Redesigning a nanobody against a Pseudomonas Hpt domain-containing protein

The target, an Hpt domain-containing protein from Pseudomonas: MVFFNRGCLEAVTKGERLAQYDLLAALLESGREDYAKLQVYLKKPDRTELREFSSKLRGVALVVGSEFLVKACVRLEKACASPDSNLEQIYRDGHFLKFNMEVFERAISAELASRN

The starting binder, a nanobody numbered sequentially along its chain: QVKLQESGGGLVQPGGSLRLSCASSVPVSSIDGMGWYRQAPGKQRELVAGINIGGIIVYADSVKGRFTISRDDAKNTVFLQMNSLTTEDTAVYYCNAFYDEDDLINMYWGQGTQVTVSS

In silico complex, binder last:
Amino acid sequence: MVFFNRGCLEAVTKGERLAQYDLLAALLESGREDYAKLQVYLKKPDRTELREFSSKLRGVALVVGSEFLVKACVRLEKACASPDSNLEQIYRDGHFLKFNMEVFERAISAELASRN
Amino acid sequence: QVKLQESGGGLVQPGGSLRLSCASSVPVSSIDGMGWYRQAPGKQRELVAGINIGGIIVYADSVKGRFTISRDDAKNTVFLQMNSLTTEDTAVYYCNAFYDEDDLINMYWGQGTQVTVSS
Repeated sequence: MVFFNRGCLEAVTKGERLAQYDLLAALLESGREDYAKLQVYLKKPDRTELREFSSKLRGVALVVGSEFLVKACVRLEKACASPDSNLEQIYRDGHFLKFNMEVFERAISAELASRN
Repeated sequence: QVKLQESGGGLVQPGGSLRLSCASSVPVSSIDGMGWYRQAPGKQRELVAGINIGGIIVYADSVKGRFTISRDDAKNTVFLQMNSLTTEDTAVYYCNAFYDEDDLINMYWGQGTQVTVSS
């Protein structure tokens, strides 16, 4: 199991190598921007902001087949939507998502480096 | 309460090696994510090496080929083997782990161990 699925990447880009490289580079840049946003949100968690953030990121994770990132997004979305979840659980799920974003960044960076 | 305890830090000359240990009070075979982080003076804490529940391992570019993360389920310990150390590796090293228990994620940090690479 990998942090992104090369088959999904190939399907989205129709197998074109330069298109794959460009997509990975865009994912790295946008991923770093989203990571910075999550760090700010976790300082003062808001259920609506975090739910919307994780929902959007889950869409990206699905496109590239990152099962671990999808799982982390779903956990945070679920916690934000549940009236039974307290802020501490939301905080922990948020930090779990943050960890998986760090791993995702490392994996994308390594994939780009291997293609040069 | 889950406890993570780092050990193995110290003073070492450039080119030397150290092996860091992160002992866990819960089975490391059931972790949902574990990472070694470091924080050098004046810098932000960064993920150096990570391992997830599927056994997928990643490294920061700056340590790839020199550092190796591994897991020993029998000892409930995760290791970071650090070879070919340079002064740029000087930092406090932390282990961090996530455990899912009954669909609730729990997060734990060790207290850190100092690594100093100096001649």

All structures and binding outcomes here are computed predictions, with no experimental measurement behind them.

Trial 1. Changing Y to R at position 59 in CDR2 and F to I at position 98 in CDR3 produced far looser predicted binding than in the parent, the best design so far. The binder's Y59 had only grazed target R106, but its F98 had rested against target H95, F96 and F99. The variant could not be placed reliably on the target. Isoleucine lacks a flat ring to lay against that aromatic patch, and arginine may have been repelled by R106, though the paired changes left the cause open.

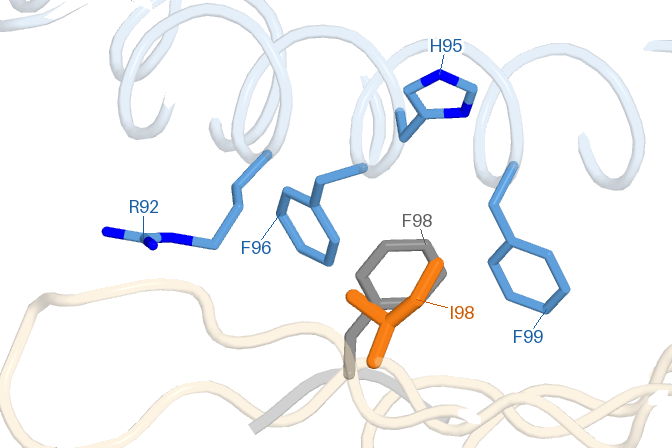
The F to I change at binder position 98 near target H95, F96 and F99, with the old side chain gray, the new one orange and target residues blue. Throughout, dashed lines are the polar contacts of just the one model drawn; the text counts only contacts that most of the models share.

Trial 2. With G to D at position 33 in CDR1 and G to E at position 54 in CDR2, binding would probably be severely compromised. The binder's G33 had brushed target F99 and its G54 had brushed target F68, and the variant had no dependable bound structure. Both changes put a carboxylate beside a nonpolar ring, where shedding water is costly. Both also gave up glycine's backbone freedom, so charge was only one possible explanation.

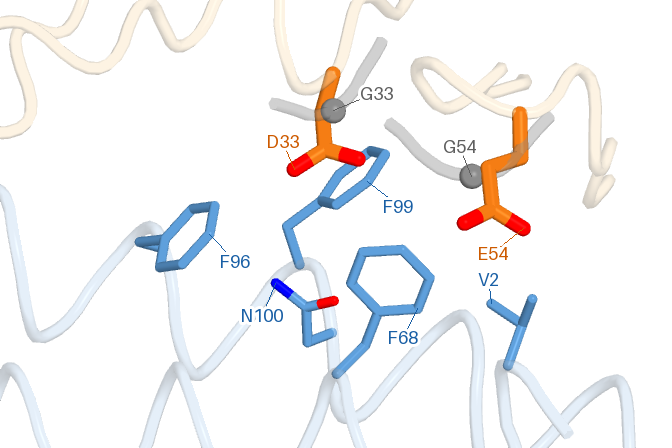
The G to D change at binder position 33 and G to E at 54, with target F68, F96 and F99.

Trial 3. Should I to V at position 56 in CDR2 and D to W at position 100 in CDR3 be adopted, the target was expected to be held much more weakly. In the parent, I56 lay against target V2 and F3, and D100 formed a salt bridge with target R75. No convincing complex emerged for the variant. Valine trimmed the first side chain only a little, whereas tryptophan replaced a charge partner with a bulky ring. The latter seemed the likelier cause, but it was not tested alone.

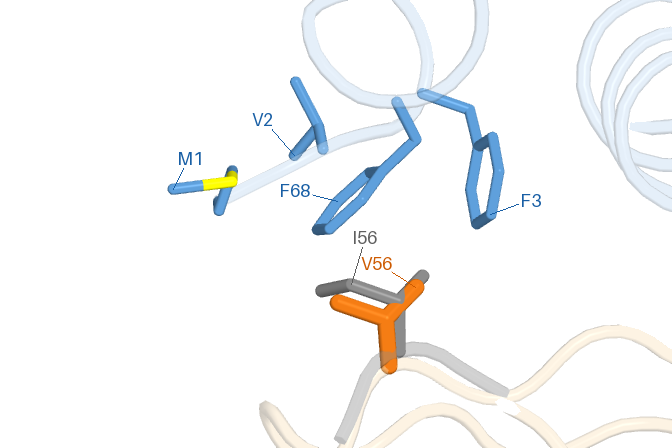
The I to V change at binder position 56 near target V2 and F3, with the variant overlaid on the parent's pose.

Trial 4. In the predictions, G to R at position 54 with I to T at position 56 appeared to compromise binding heavily. The binder's R54 leaned on target F68, which glycine had hardly reached, but T56 kept no stable contact in place of isoleucine's hold on target V2 and F3. Farther away, binder Y37 lost its packing against target E102, and hydrogen bonds disappeared between binder L47 and target R106 and between binder D61 and target S109. One local gain thus came with a loosening along the framework.

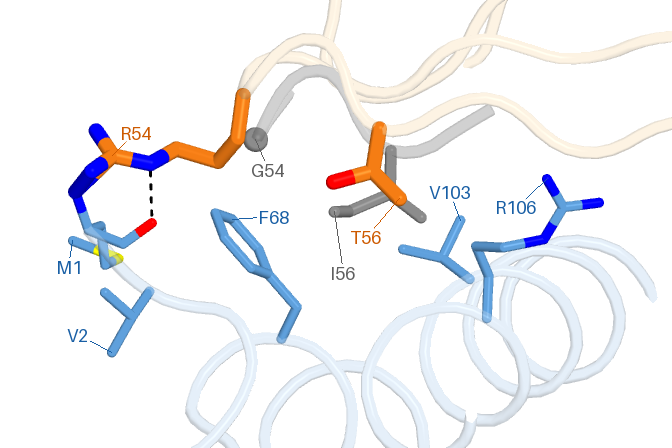
The G to R change at binder position 54 and I to T at 56, with target V2 and F68 and the parent overlaid on the new pose.

Trial 5. As a result of L to R at position 104 and M to E at position 107, both in CDR3, predicted affinity increased. The binder's L104 had touched target Q89 and its M107 had touched target H95. R104 and E107 each kept the contact and added a hydrogen bond to the same partner, suggesting that long polar side chains suited these polar neighbors. Binder V58 also reached target A107, and binder N106 gained a hydrogen bond to target R92. Neither change could be credited separately, and both were carried into the new parent.

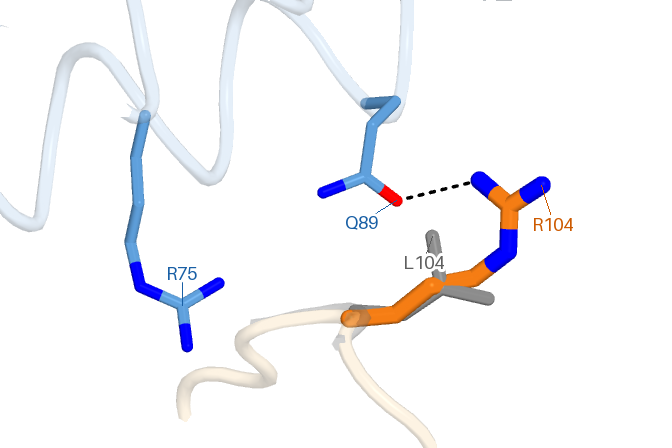
The L to R change at binder position 104, with target R75 and Q89.

Trial 6. Changing D to P at position 32 and G to K at position 35, both in CDR1, gave much looser computed binding than in the parent. The binder's D32 had formed a salt bridge with target K71 while resting on target F96, and G35 had sat just within reach of target F99. The variant's position on the target was uncertain. Proline could not supply the salt bridge and would restrict the loop, while lysine brought bulk and charge toward an aromatic surface. Either might have been enough.

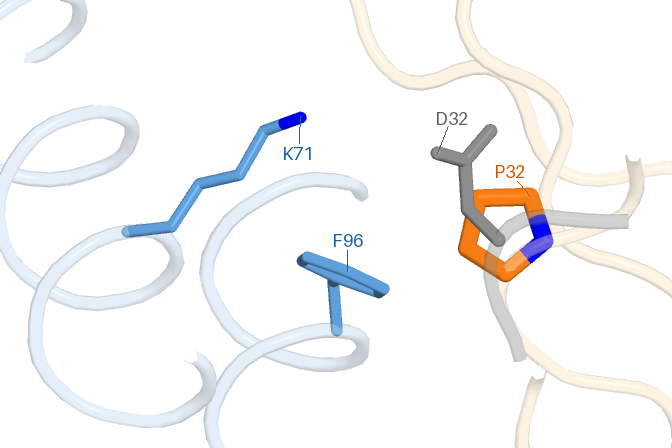
The D to P change at binder position 32, with target K71 and F96.

Trial 7. If N to Y at position 52 in CDR2 were made, binding would probably be greatly impaired. The binder's N52 had lain against target F3, and with tyrosine there no trustworthy complex was obtained. An aromatic side chain might seem a natural partner for phenylalanine, but a rigid ring needs room in the right orientation. This single change suggested that the space could not accommodate the ring or its hydroxyl.

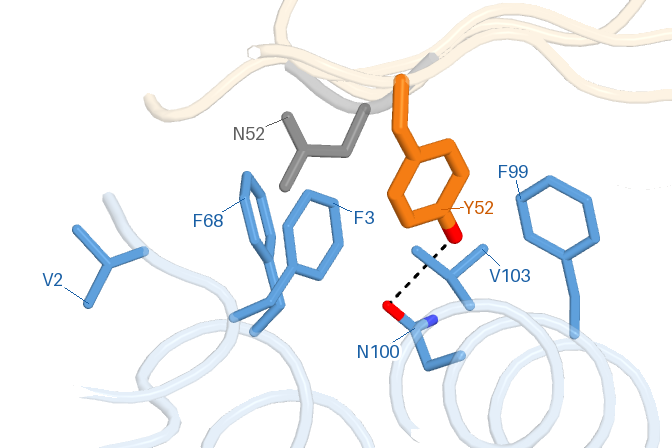
The N to Y change at binder position 52, with target F3, F68, F99 and V103.

Trial 8. With F to Y at position 98, the target was predicted to be held far more weakly. The binder's F98 had nestled against target H95, F96 and F99, whereas the tyrosine variant found no reliable placement. The only chemical difference was a hydroxyl at the tip of the ring. The likely reading was a snug, largely nonpolar site where that group lacked room or a hydrogen-bonding partner.

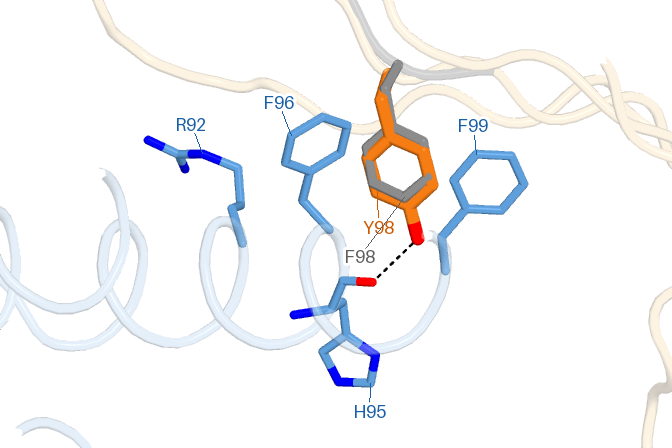
The F to Y change at binder position 98, with target H95, F96 and F99.

Trial 9. According to the calculations, G to L at position 35 with F to Y at position 98 appeared to weaken binding sharply. The binder's L35 pressed on target F99, which glycine had only skimmed, but Y98 retained just target F96 and no longer engaged H95 or F99. Binder I56 picked up target V103, while binder Y37 and L47 both lost target E102. Leucine may have competed with the neighboring ring for space, and it did not make up for the tyrosine.

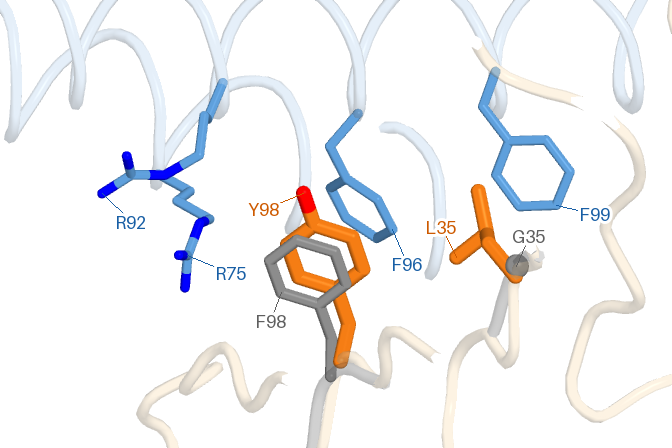
The G to L change at binder position 35 and F to Y at 98, with target F96 and F99 and the parent overlaid on the new pose.

Trial 10. Following V to S at position 58 in CDR2 and F to Y at position 98, modelled affinity fell steeply. The binder's V58 had been tucked among target F3, V103, R106 and A107, and F98 had occupied the patch at target H95, F96 and F99. The variant yielded no credible bound arrangement. Serine would cover less nonpolar surface than valine, but tyrosine alone had already caused a large predicted loss, so little could be learned about position 58.

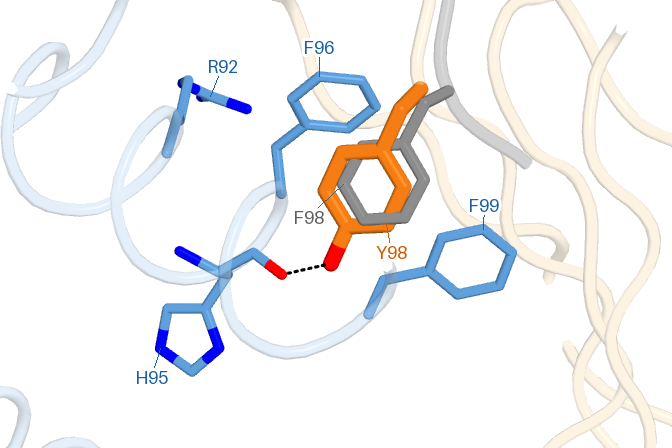
The F to Y change at binder position 98, shown beside target R92, H95, F96 and F99.

Trial 11. Changing N to M at position 52 produced tighter predicted binding than in the parent. Where asparagine had met only target F3, the binder's M52 reached target F3, F68, F99 and V103. Methionine is nonpolar and flexible, so it could plausibly thread into a hydrophobic hollow that rigid tyrosine had not suited. Binder L47 also gained contact with target V103. The benefit came even though binder R104 lost its packing on target Q89 and binder E107 lost its hold on target H95. M52 was carried forward.

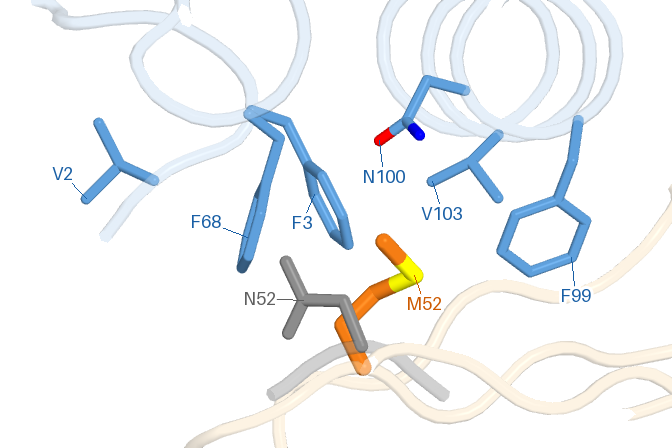
The N to M change at binder position 52, with target F3, F68, F99 and V103.

Trial 12. Were G to Y at position 35 and I to L at position 105 in CDR3 introduced, binding would probably suffer badly. The binder's I105 had lain against target R75, R92, D93 and F96, with a backbone hydrogen bond to R92. In the variant the binder sat differently, L105 had no lasting contact, and Y35 met target F96 where glycine had been near target F99. A large ring in place of glycine may have pushed the binder out of position, although this pair could not establish that.

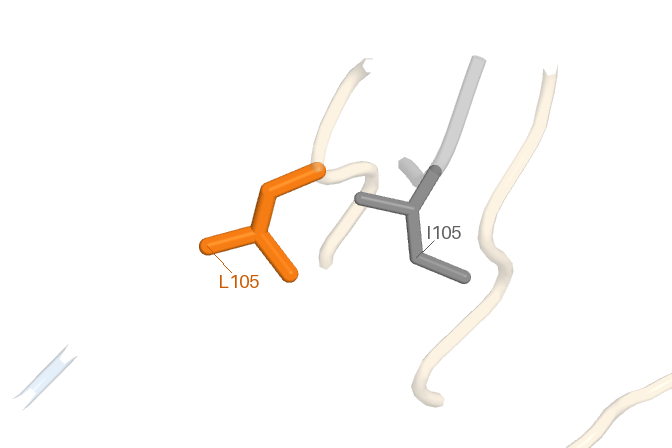
The I to L change at binder position 105, with the parent overlaid on the new pose and no target residue near enough to draw.

Trial 13. Should I to R at position 105 be adopted, the predicted hold on the target would be far weaker. The binder's I105 had fitted between target F96 and the charged side chains of R75, R92 and D93, and no well-defined complex remained after the change. Although D93 offered an opposite charge, the new arginine would also have faced the target's own arginines. The site seemed to prefer a compact nonpolar group that could lie against their hydrocarbon stems.

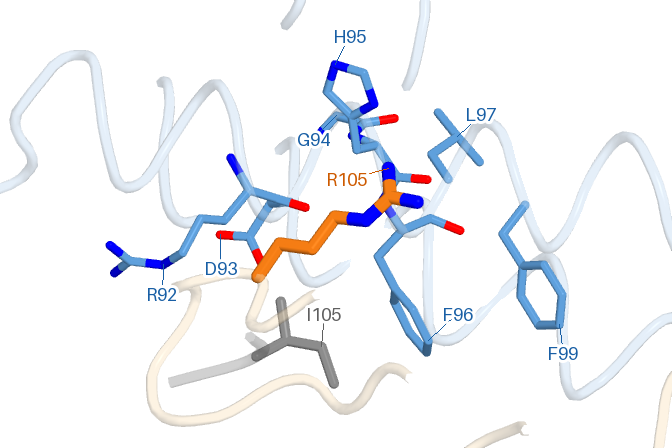
The I to R change at binder position 105 near target R92, D93 and F96, with the variant overlaid on the parent's pose.

Trial 14. In the modelling, E to D at position 107 appeared to compromise binding severely. The binder's E107 had by now only a marginal contact with target H95, and D107 had a similarly faint one with target R92. Binder D61 lost its hydrogen bond to target S109, and binder I105 lost its packing against R92. Against this, binder D32 regained a salt bridge with target K71 and binder R104 a hydrogen bond to target Q89. These mixed shifts did not clearly explain so large a drop.

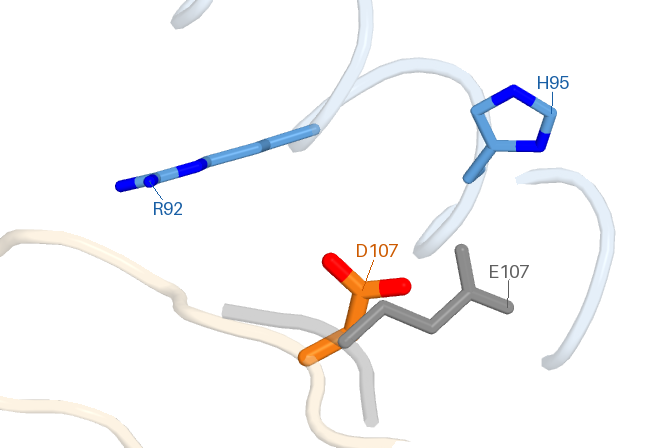
The E to D change at binder position 107, with target R92 and H95.

Trial 15. As a result of D to Y at position 100, computed affinity decreased greatly. The salt bridge from binder D100 to target R75 was gone, and Y100 instead lay against target M1, F68 and K71 with the binder in a different orientation. Together with the earlier tryptophan variant, this suggested that the carboxylate helped hold CDR3 in register, and that aromatic contacts elsewhere were a poor substitute.

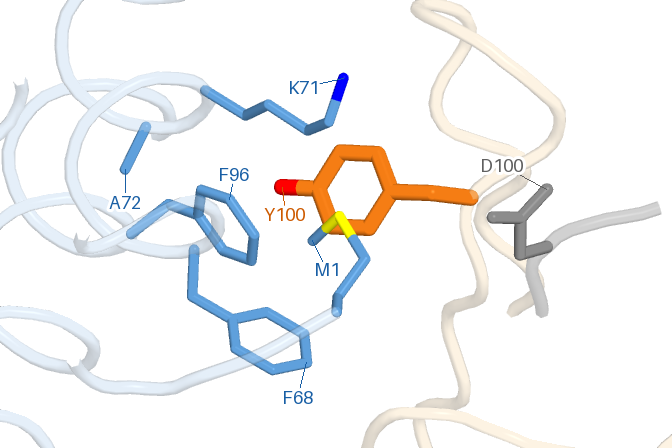
The D to Y change at binder position 100, with target M1, F68 and K71 and the parent overlaid on the new pose.

Trial 16. Changing I to L at position 105 and E to I at position 107 gave predicted binding roughly equivalent to the parent's. The binder's L105 kept target R75 and F96 and the backbone hydrogen bond to target R92, but its side chain no longer lay against R92 or D93. Binder I107 settled against R92, whereas glutamate had scarcely met target H95, so one position may have compensated for the other. Leucine was tolerable in this setting, which pointed toward Y35 as the problem in trial 12. Neither change was kept.

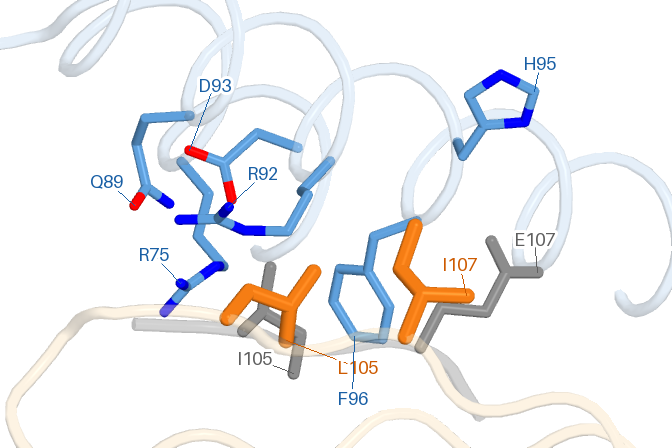
The I to L change at binder position 105 and E to I at 107, with target R75, R92, H95 and F96.

Trial 17. If I to K at position 56 and I to K at position 57, both in CDR2, were made, binding would probably be improved. The binder's K56 lay against target F3 and F68 as isoleucine had, presumably through its long hydrocarbon stem, and position 57 stayed at the fringe of F3. Elsewhere, binder D32 recovered its salt bridge with target K71, and binder D103 gained a backbone hydrogen bond to target R75. The local contacts did not account for the gain, which may have come from a subtle resettling of the loops. Both lysines entered the parent.

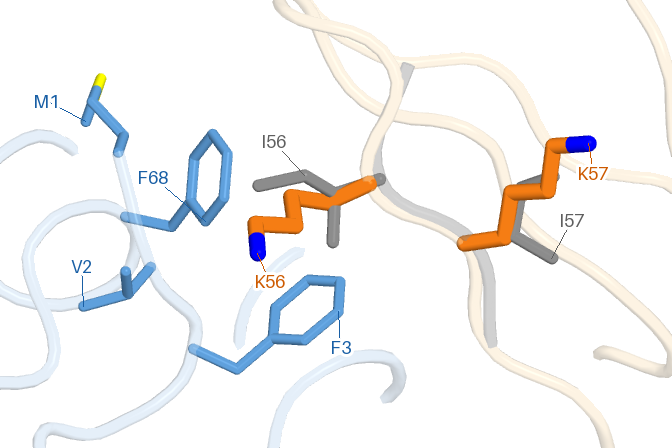
The I to K changes at binder positions 56 and 57, with target F3 and F68.

Trial 18. With K to R at position 56 and F to L at position 98, the target was expected to be held much less tightly. The binder's R56 kept target F3 but lost F68, and L98 kept target F96 and F99 but lost H95. Binder I105 also slipped off the side chain of target R92. Each change preserved the general character of its residue, yet each covered less of the target. Shape therefore seemed to matter, though the loss could not be divided between them.

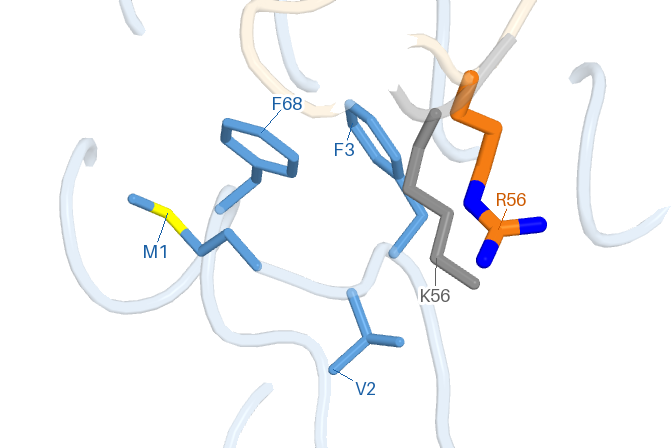
The K to R change at binder position 56, with target F3 and F68.

The best design overall was the one from trial 17, predicted to bind far better than the starting nanobody and with a confidently modelled interface. It carried N to M at position 52, I to K at positions 56 and 57, L to R at position 104 and M to E at position 107.

Its sequence: QVKLQESGGGLVQPGGSLRLSCASSVPVSSIDGMGWYRQAPGKQRELVAGIMIGGKKVYADSVKGRFTISRDDAKNTVFLQMNSLTTEDTAVYYCNAFYDEDDRINEYWGQGTQVTVSS

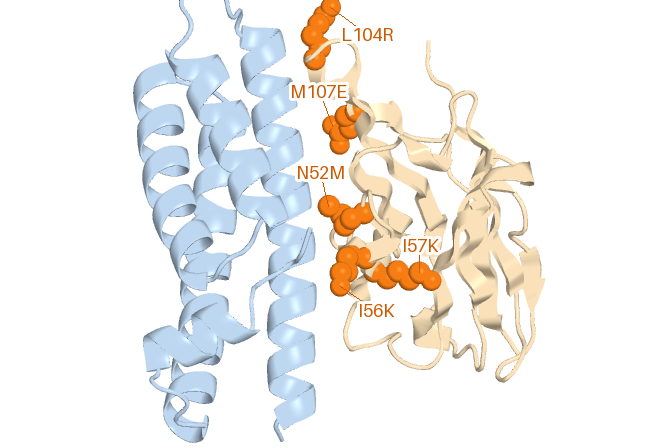
The whole final complex, with the target pale blue, the binder pale orange and the side chains that differ from the start as orange spheres.

The predictions favored a binder that covered the target's nonpolar surface with closely fitting side chains. Binder position 98 did best as phenylalanine against target H95, F96 and F99. Position 52 favored flexible methionine among target F3, F68, F99 and V103, the only gain traced to a single change. Position 105 suited a branched nonpolar residue beside target R75, R92 and F96. Position 56 accepted isoleucine or lysine against target F3 and F68, with V58 covering the neighboring surface.

Around this core, the favored design kept binder D100 paired with target R75 and binder D32 with target K71, while framework residues Y37, L47 and D61 held target E102, R106 and S109. R104 and E107 arrived together with a predicted gain, but their hydrogen bonds did not persist and R104 ended near the like charge of target R92, so they were less certain requirements.

The predictions argued against tyrosine at binder positions 52, 98 and 100, arginine at 105 and aspartate at 107. Every variant that replaced binder G33, G35 or G54 also fared much worse, although always alongside a second change, so keeping those glycines was the cautious choice.